Engineer: The target is a carboxypeptidase regulatory-like domain-containing protein from Bacteroidota, and its site is a patch of strands with adjoining loops. The binder is a nanobody.

Target: MLRLNKSLKLVIVTVLILNGASCTKPAGPGGRATVKGKVYAYDFDNTQRYIVSKGYSSAENVYICYGNNSVVGNDVKTSTDGSFEFRYLNKGHYKVFVNSVDTAIKVKGNNTKIPVIKEFDITATSQTIDLGDITINK

Starting binder: QVQLQESGGGLVQPGGSLRLSCAASGFTSSITLLRWYRQAPGEEREFVAFILRRSTLTNYADSVKGRFTISRDNGKNTLYLQMNSLKPEDTAVYFCVATDSDNKDSWGQGTQVTVSS

Structure prediction before any mutation:
Amino acid sequence: MLRLNKSLKLVIVTVLILNGASCTKPAGPGGRATVKGKVYAYDFDNTQRYIVSKGYSSAENVYICYGNNSVVGNDVKTSTDGSFEFRYLNKGHYKVFVNSVDTAIKVKGNNTKIPVIKEFDITATSQTIDLGDITINK
Amino acid sequence: QVQLQESGGGLVQPGGSLRLSCAASGFTSSITLLRWYRQAPGEEREFVAFILRRSTLTNYADSVKGRFTISRDNGKNTLYLQMNSLKPEDTAVYFCVATDSDNKDSWGQGTQVTVSS
Repeated sequence: MLRLNKSLKLVIVTVLILNGASCTKPAGPGGRATVKGKVYAYDFDNTQRYIVSKGYSSAENVYICYGNNSVVGNDVKTSTDGSFEFRYLNKGHYKVFVNSVDTAIKVKGNNTKIPVIKEFDITATSQTIDLGDITINK
Repeated sequence: QVQLQESGGGLVQPGGSLRLSCAASGFTSSITLLRWYRQAPGEEREFVAFILRRSTLTNYADSVKGRFTISRDNGKNTLYLQMNSLKPEDTAVYFCVATDSDNKDSWGQGTQVTVSS
């Protein structure tokens, strides 16, 4: 079973890039703030009906979008304990997301993805934001 | 907990249009993703579209691209599906789904759409 087309259909970020106007320290890299969290995964059987294991997910891709940008600004992989961080951020608005299998589709071998999203604001220059657990299905 | 109620389904001729609504109540502040699914009798449930709660990012199933438009009104806690150029194969029960930041889903009861000549 190869549902690579469904993974290609997973678009968390649509191209609508705001630019042109000069920006005073926009959201994104160049600051001193940090966001962190962990990714917790439920592994489902191939019917998407039963959980076969669960735990913090290592080497999981985590994505960040800066401000109003619809394109991914950066990505990291989770550590062995499921943790991740993005450092050196300016004040501003952010989205962090991880792709999850869409378990609402009960087709054998389904690998369709949906985003699990945490939104937050950095309002201080040295702020650390802890998003807690981002829970996904695999 | 989020409660969802769909409306706007009905009978329409091929080529016609319908607009589905999904009103959300309860702890709606936790919603990050709003979705439409459909299911015809005897078939598996199928994805239709999603929209992020706090951006204009959308995604559509290939079978509905260009004909359907998902949208939301956060002030009214309402999700919409504008369905144009309807075909008999669009006949199904349509469900709205709200997904929270913990990846937990709340489902509506569904609304029937029937496209027939």

Analyst: Every structure and outcome here is computed, not measured. Numbering is sequential along each chain, with no antibody scheme. Binder T32, L33, F50 and L52 cover a hydrophobic strand at target I114, P115 and I117. Binder R35 and Y37 engage target D102, while framework residues meet the target loop around A104.

Engineer: The running best design is our template. What affinity change is expected in the first round, from T32F/L57F/S101D, one substitution per CDR?

Analyst: A large decrease, with no reliable binding pose. Binder T32 rests on target I117, where phenylalanine may be too bulky, but the other substitutions could also be responsible.

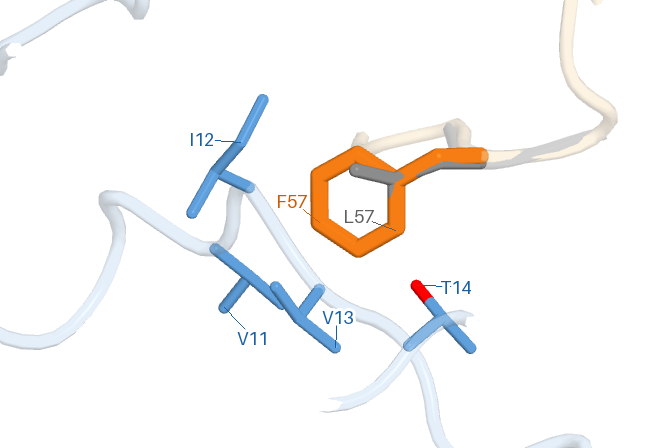
L57F is overlaid on the template pose near target V11 to T14, with the old side chain gray, the new orange and the target blue. Throughout, dashed lines are the polar contacts of just the one model drawn; a bond that most other predictions lack is treated as absent in the text.

Engineer: In what direction would T32V/R54K/L57F, in CDR1 and CDR2, move binding?

Analyst: Sharply downward, in the prediction. The variant cannot be placed with confidence. Of these binder residues, only T32 has a firm contact, with target I117. Valine is about the same size, so the contacts offer little explanation.

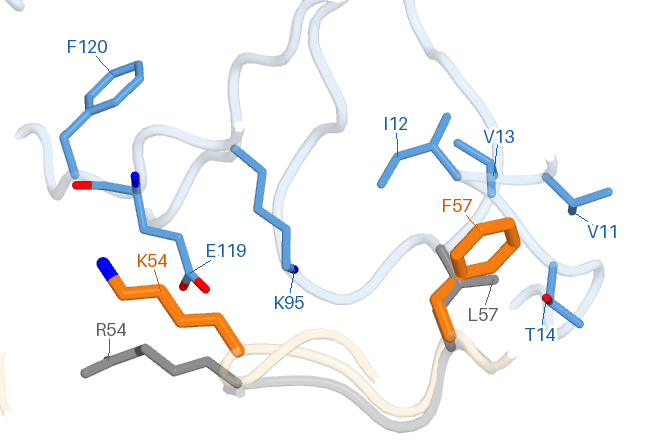
L57F and R54K are overlaid on the template pose, with target V11 to T14, K95 and E119.

Engineer: Is L52K/N59S, in CDR2, worth pursuing for binding?

Analyst: No, it is predicted to bind far worse, with no dependable pose. Binder L52 lies against target I117, while binder N59 has no lasting contact. A charge on that hydrophobic surface is the likelier problem.

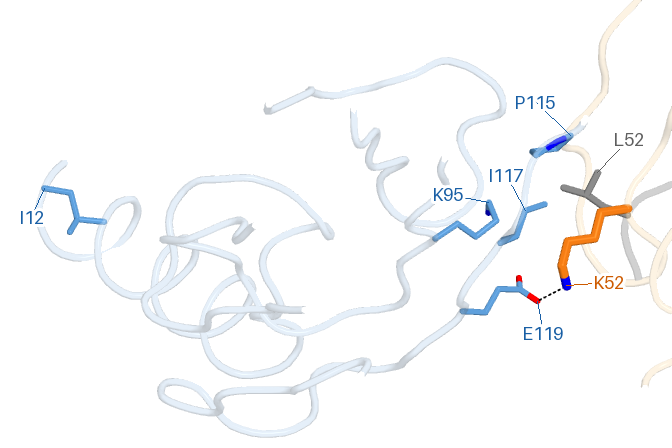
L52K is shown with target K95, P115, I117 and E119.

Engineer: What is the expected affinity change for S55W/T56D, also in CDR2?

Analyst: A large increase, and this becomes the template. Binder S55 only grazes target K95, whereas tryptophan lies against target C65, N68 and K95. Binder position 56 has no stable contact before or after, so the broad ring probably supplies the gain.

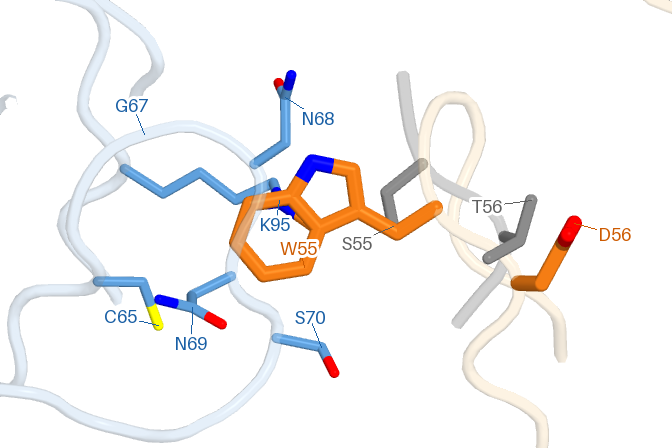
S55W/T56D is shown with target C65, G67 to S70 and K95.

Engineer: Which way would T32I/L33F, in CDR1, move binding?

Analyst: Steeply downward, as modelled, and no convincing complex forms. Binder T32 touches target I117, and binder L33 touches target I114 and P115. Both replacements are larger, suggesting limited room along this strand.

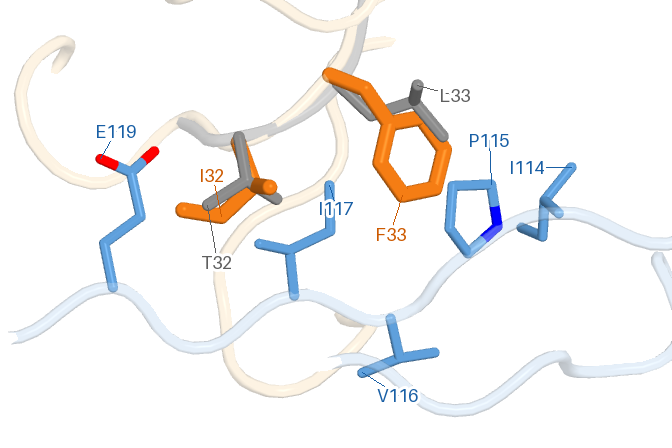
T32I/L33F is overlaid on the template pose beside target I114 to I117.

Engineer: Is the CDR2 variant L52F/W55G/L57R worth pursuing?

Analyst: Yes, it is predicted to bind better, and all three substitutions carry forward. Where leucine reaches only target I117, binder F52 also meets target K95, F97 and P115. Binder R57 adds packing and a backbone hydrogen bond at target S70, and binder L33 trades target I114 for I117. Glycine gives up the tryptophan's packing, so the gains at 52 and 57 may be masking a cost at 55.

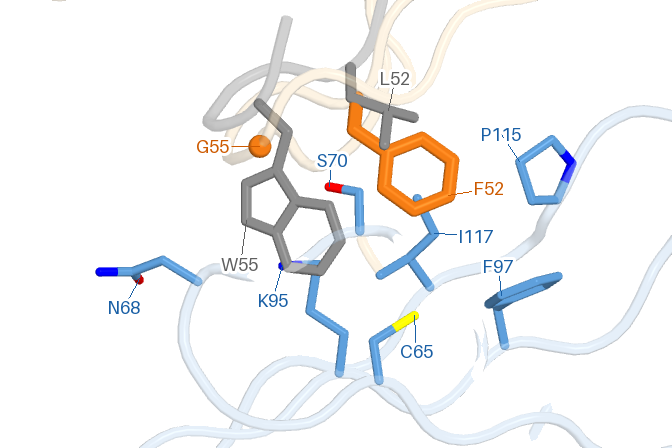
L52F and W55G are shown with target C65, N68, K95, F97, P115 and I117.

Engineer: What affinity change is expected from F50L/N103Y, in CDR2 and CDR3?

Analyst: A large decrease, leaving the pose uncertain. Binder F50 covers target I114 and P115, while binder N103 touches target V116 and hydrogen-bonds to the backbone of target T135. Leucine offers less surface, and tyrosine probably cannot reproduce the small amide's bond.

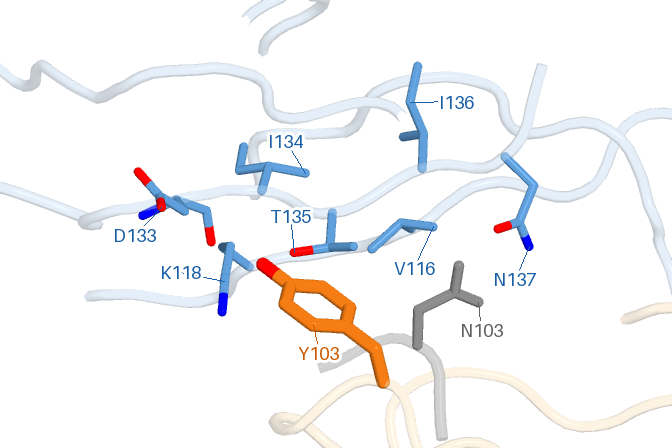
N103Y is overlaid on the template pose near target V116, K118 and T135.

Engineer: In what direction would R35V/N103M, in CDR1 and CDR3, move binding?

Analyst: Far downward, by prediction, with no trustworthy pose. Valine cannot form binder R35's salt bridge to target D102, and methionine lacks the amide that bonds to target T135. Either loss could matter.

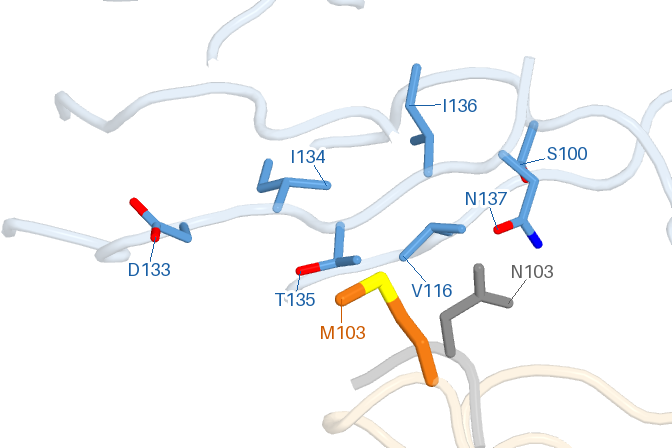
N103M is overlaid on the template pose near target S100, V116 and T135.

Engineer: Does G55L/S101G, in CDR2 and CDR3, merit pursuing?

Analyst: Yes, predicted binding improves, and it becomes the template. Where glycine merely brushes the target, binder L55 nestles against target C65, N68, N69, S70 and K95. Binder position 101 keeps its backbone hydrogen bond to target K118, so leucine filling that space is the likelier cause. Binder T32 also reaches target E119, and the backbone of binder R54 bonds to target K95, although binder F52 and R57 shed some packing.

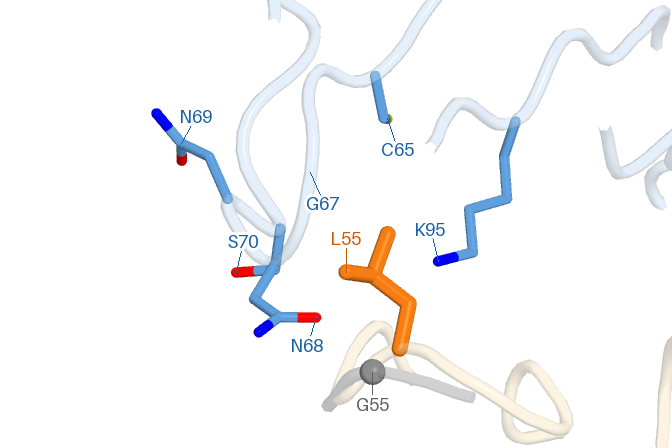
G55L is shown with target C65, G67 to S70 and K95.

Engineer: What is the expected affinity change for F52D/R54N, in CDR2?

Analyst: A large decrease, without a credible pose. Aspartate puts a charge where binder F52 meets nonpolar target F97, P115 and I117, and asparagine cannot keep binder R54's salt bridge to target E119. Both plausibly hurt.

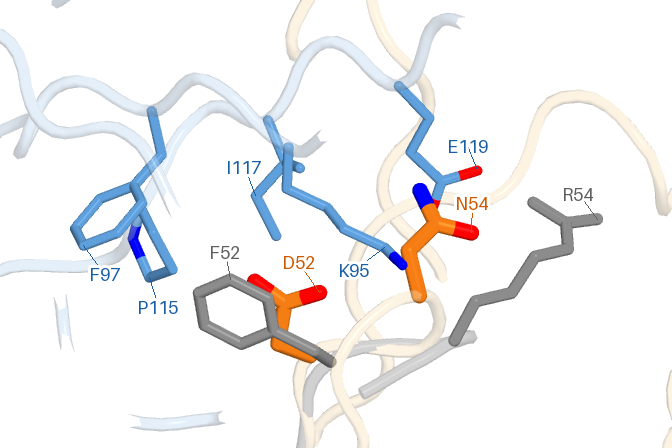
F52D/R54N is overlaid on the template pose with target F97, P115, I117 and E119.

Engineer: Which way would D56T/N103F, in CDR2 and CDR3, move binding?

Analyst: Downward, as computed. Binder F103 lies against target S100, I114 and V116 but lacks asparagine's bond to target T135. Binder T56 gains a backbone hydrogen bond to target S70, while binder R54 loses its bond to target K95 and binder L55 leaves target N69. The added packing apparently does not repay those losses.

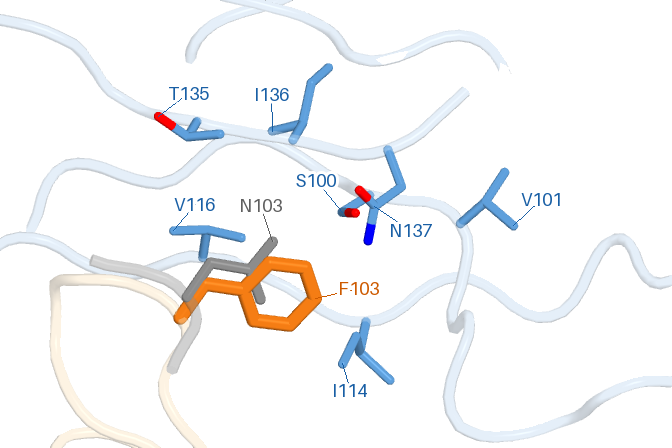
N103F is shown with target S100, I114, V116 and T135.

Engineer: Is F52L/R57L, which restores two starting CDR2 residues, worth pursuing?

Analyst: No, it is expected to bind far worse. Binder L52 keeps target I117 but loses target F97 and P115. Binder L57 touches target S70 without arginine's hydrogen bond. Binder T32 and L55 also lose target E119 and C65, respectively. This supports F52 and R57 as a pair without separating them.

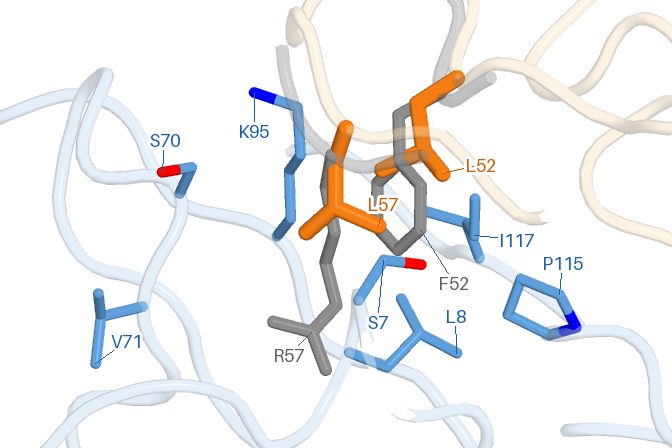
F52L/R57L is shown with target S70, V71, P115 and I117.

Engineer: What affinity change is expected from F50W/F52G/D102N, in CDR2 and CDR3?

Analyst: A decrease. Binder G52 loses the ring's contacts, and binder W50 keeps target P115 but not I114. The salt bridge from the binder's own D102 to target K118 becomes a hydrogen bond. Binder L55 leaves target N68 to S70 for target F97, perhaps partly replacing the missing ring, though the contacts don't clearly explain why this costs less than the previous round.

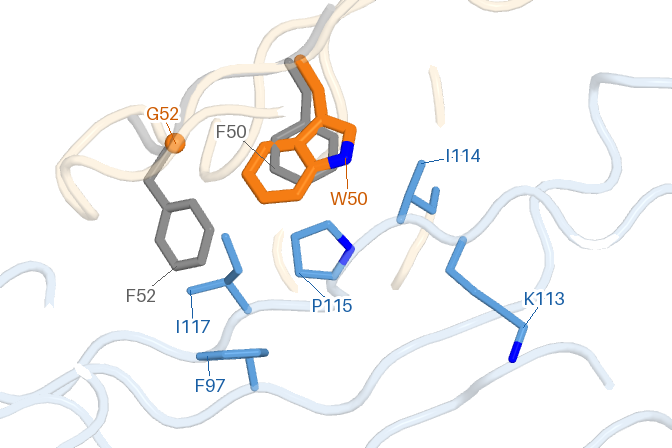
F50W and F52G are shown with target F97, I114, P115 and I117.

Engineer: In what direction would R35L/G101D, in CDR1 and CDR3, move binding?

Analyst: Strongly downward, in the model, and the pose is unresolved. Leucine removes the charge that pairs with target D102, and aspartate may disturb the backbone bond from binder G101 to target K118. Losing R35 and placing aspartate at 101 have each accompanied an earlier drop, so neither takes sole blame.

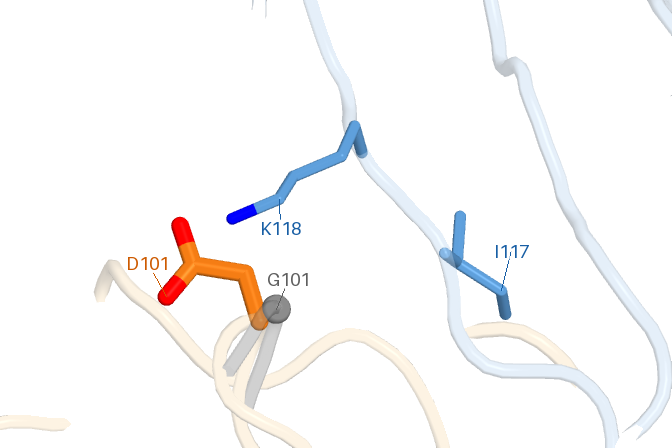
G101D is overlaid on the template pose beside target I117 and K118.

Engineer: Is T32V/F52V, in CDR1 and CDR2, worth taking further?

Analyst: No, predicted binding is far weaker, with no reliable placement. Valine is probably too short to span target F97, P115 and I117 as binder F52 does. At binder position 32 it also removes a hydroxyl from a residue touching target I117 and E119.

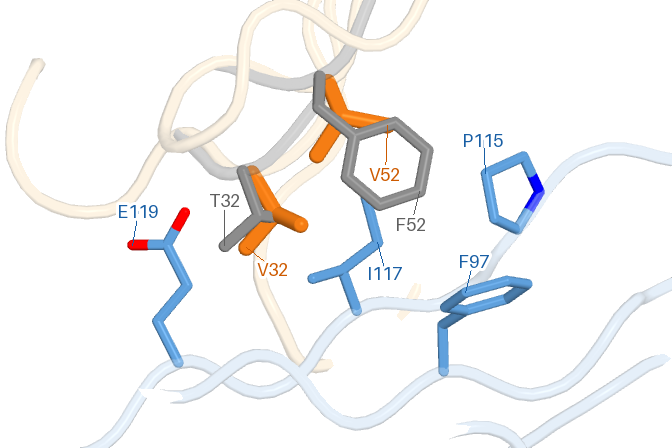
T32V/F52V is overlaid on the template pose with target F97, P115, I117 and E119.

Engineer: What is the expected affinity change for F52Y/R54Y, in CDR2?

Analyst: A decrease. Binder Y52 holds target P115 and I117 but loses target F97, perhaps because the hydroxyl fits poorly. Binder Y54 keeps its backbone bond to target K95 and still touches target E119, but without the salt bridge. Binder T32 and L55 lose some packing, while binder R57 regains some.

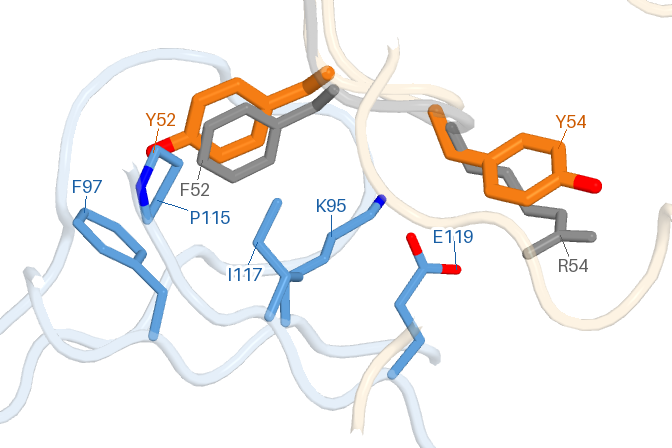
F52Y/R54Y is shown with target K95, F97, P115, I117 and E119.

Engineer: Which way would L33F/L55K, in CDR1 and CDR2, move binding?

Analyst: Sharply downward, by prediction, with no settled pose. Phenylalanine may crowd target P115 and I117, where binder L33 fits. Lysine replaces binder L55's snug nonpolar side chain with a positive charge that target K95 could repel.

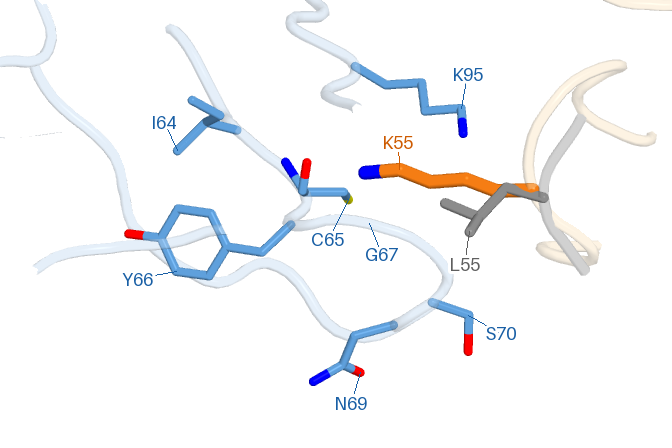
L55K is overlaid on the template pose near target C65, N69, S70 and K95.

Engineer: Which design comes out best overall?

Analyst: The template from the G55L/S101G round. It carries L52F/S55L/T56D/L57R/S101G relative to the start and is predicted to bind far better, with a confidently modelled interface.

Its sequence: QVQLQESGGGLVQPGGSLRLSCAASGFTSSITLLRWYRQAPGEEREFVAFIFRRLDRTNYADSVKGRFTISRDNGKNTLYLQMNSLKPEDTAVYFCVATDGDNKDSWGQGTQVTVSS

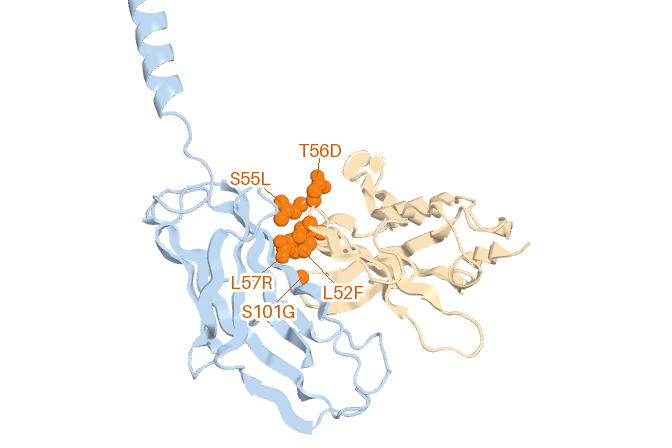
The whole final complex has the target in pale blue and the binder in pale orange, with side chains that differ from the start as orange spheres.

Engineer: What does this target want from a binder?

Analyst: The predictions favor close-fitting hydrophobic cover for target F97, I114, P115 and I117, supplied by binder L33, F50 and F52 with a small T32 alongside. They also favor a sizeable nonpolar residue, such as leucine, at binder position 55, against target C65, K95 and the nearby loop.

Around that core they favor matched polar partners. Binder R35, R54 and D102 form salt bridges with target D102, E119 and K118, respectively, while binder R57 and N103 bond to the target backbone at S70 and T135. Framework contacts such as binder Y37 and W107 persist but are never varied.

The predictions argue against extra bulk at binder positions 32, 33 and 103, valine at 32, charge at 52 or 55, aspartate at 101, and replacing F50, F52 or those arginines. Every round combines substitutions, so each single-position preference remains an inference.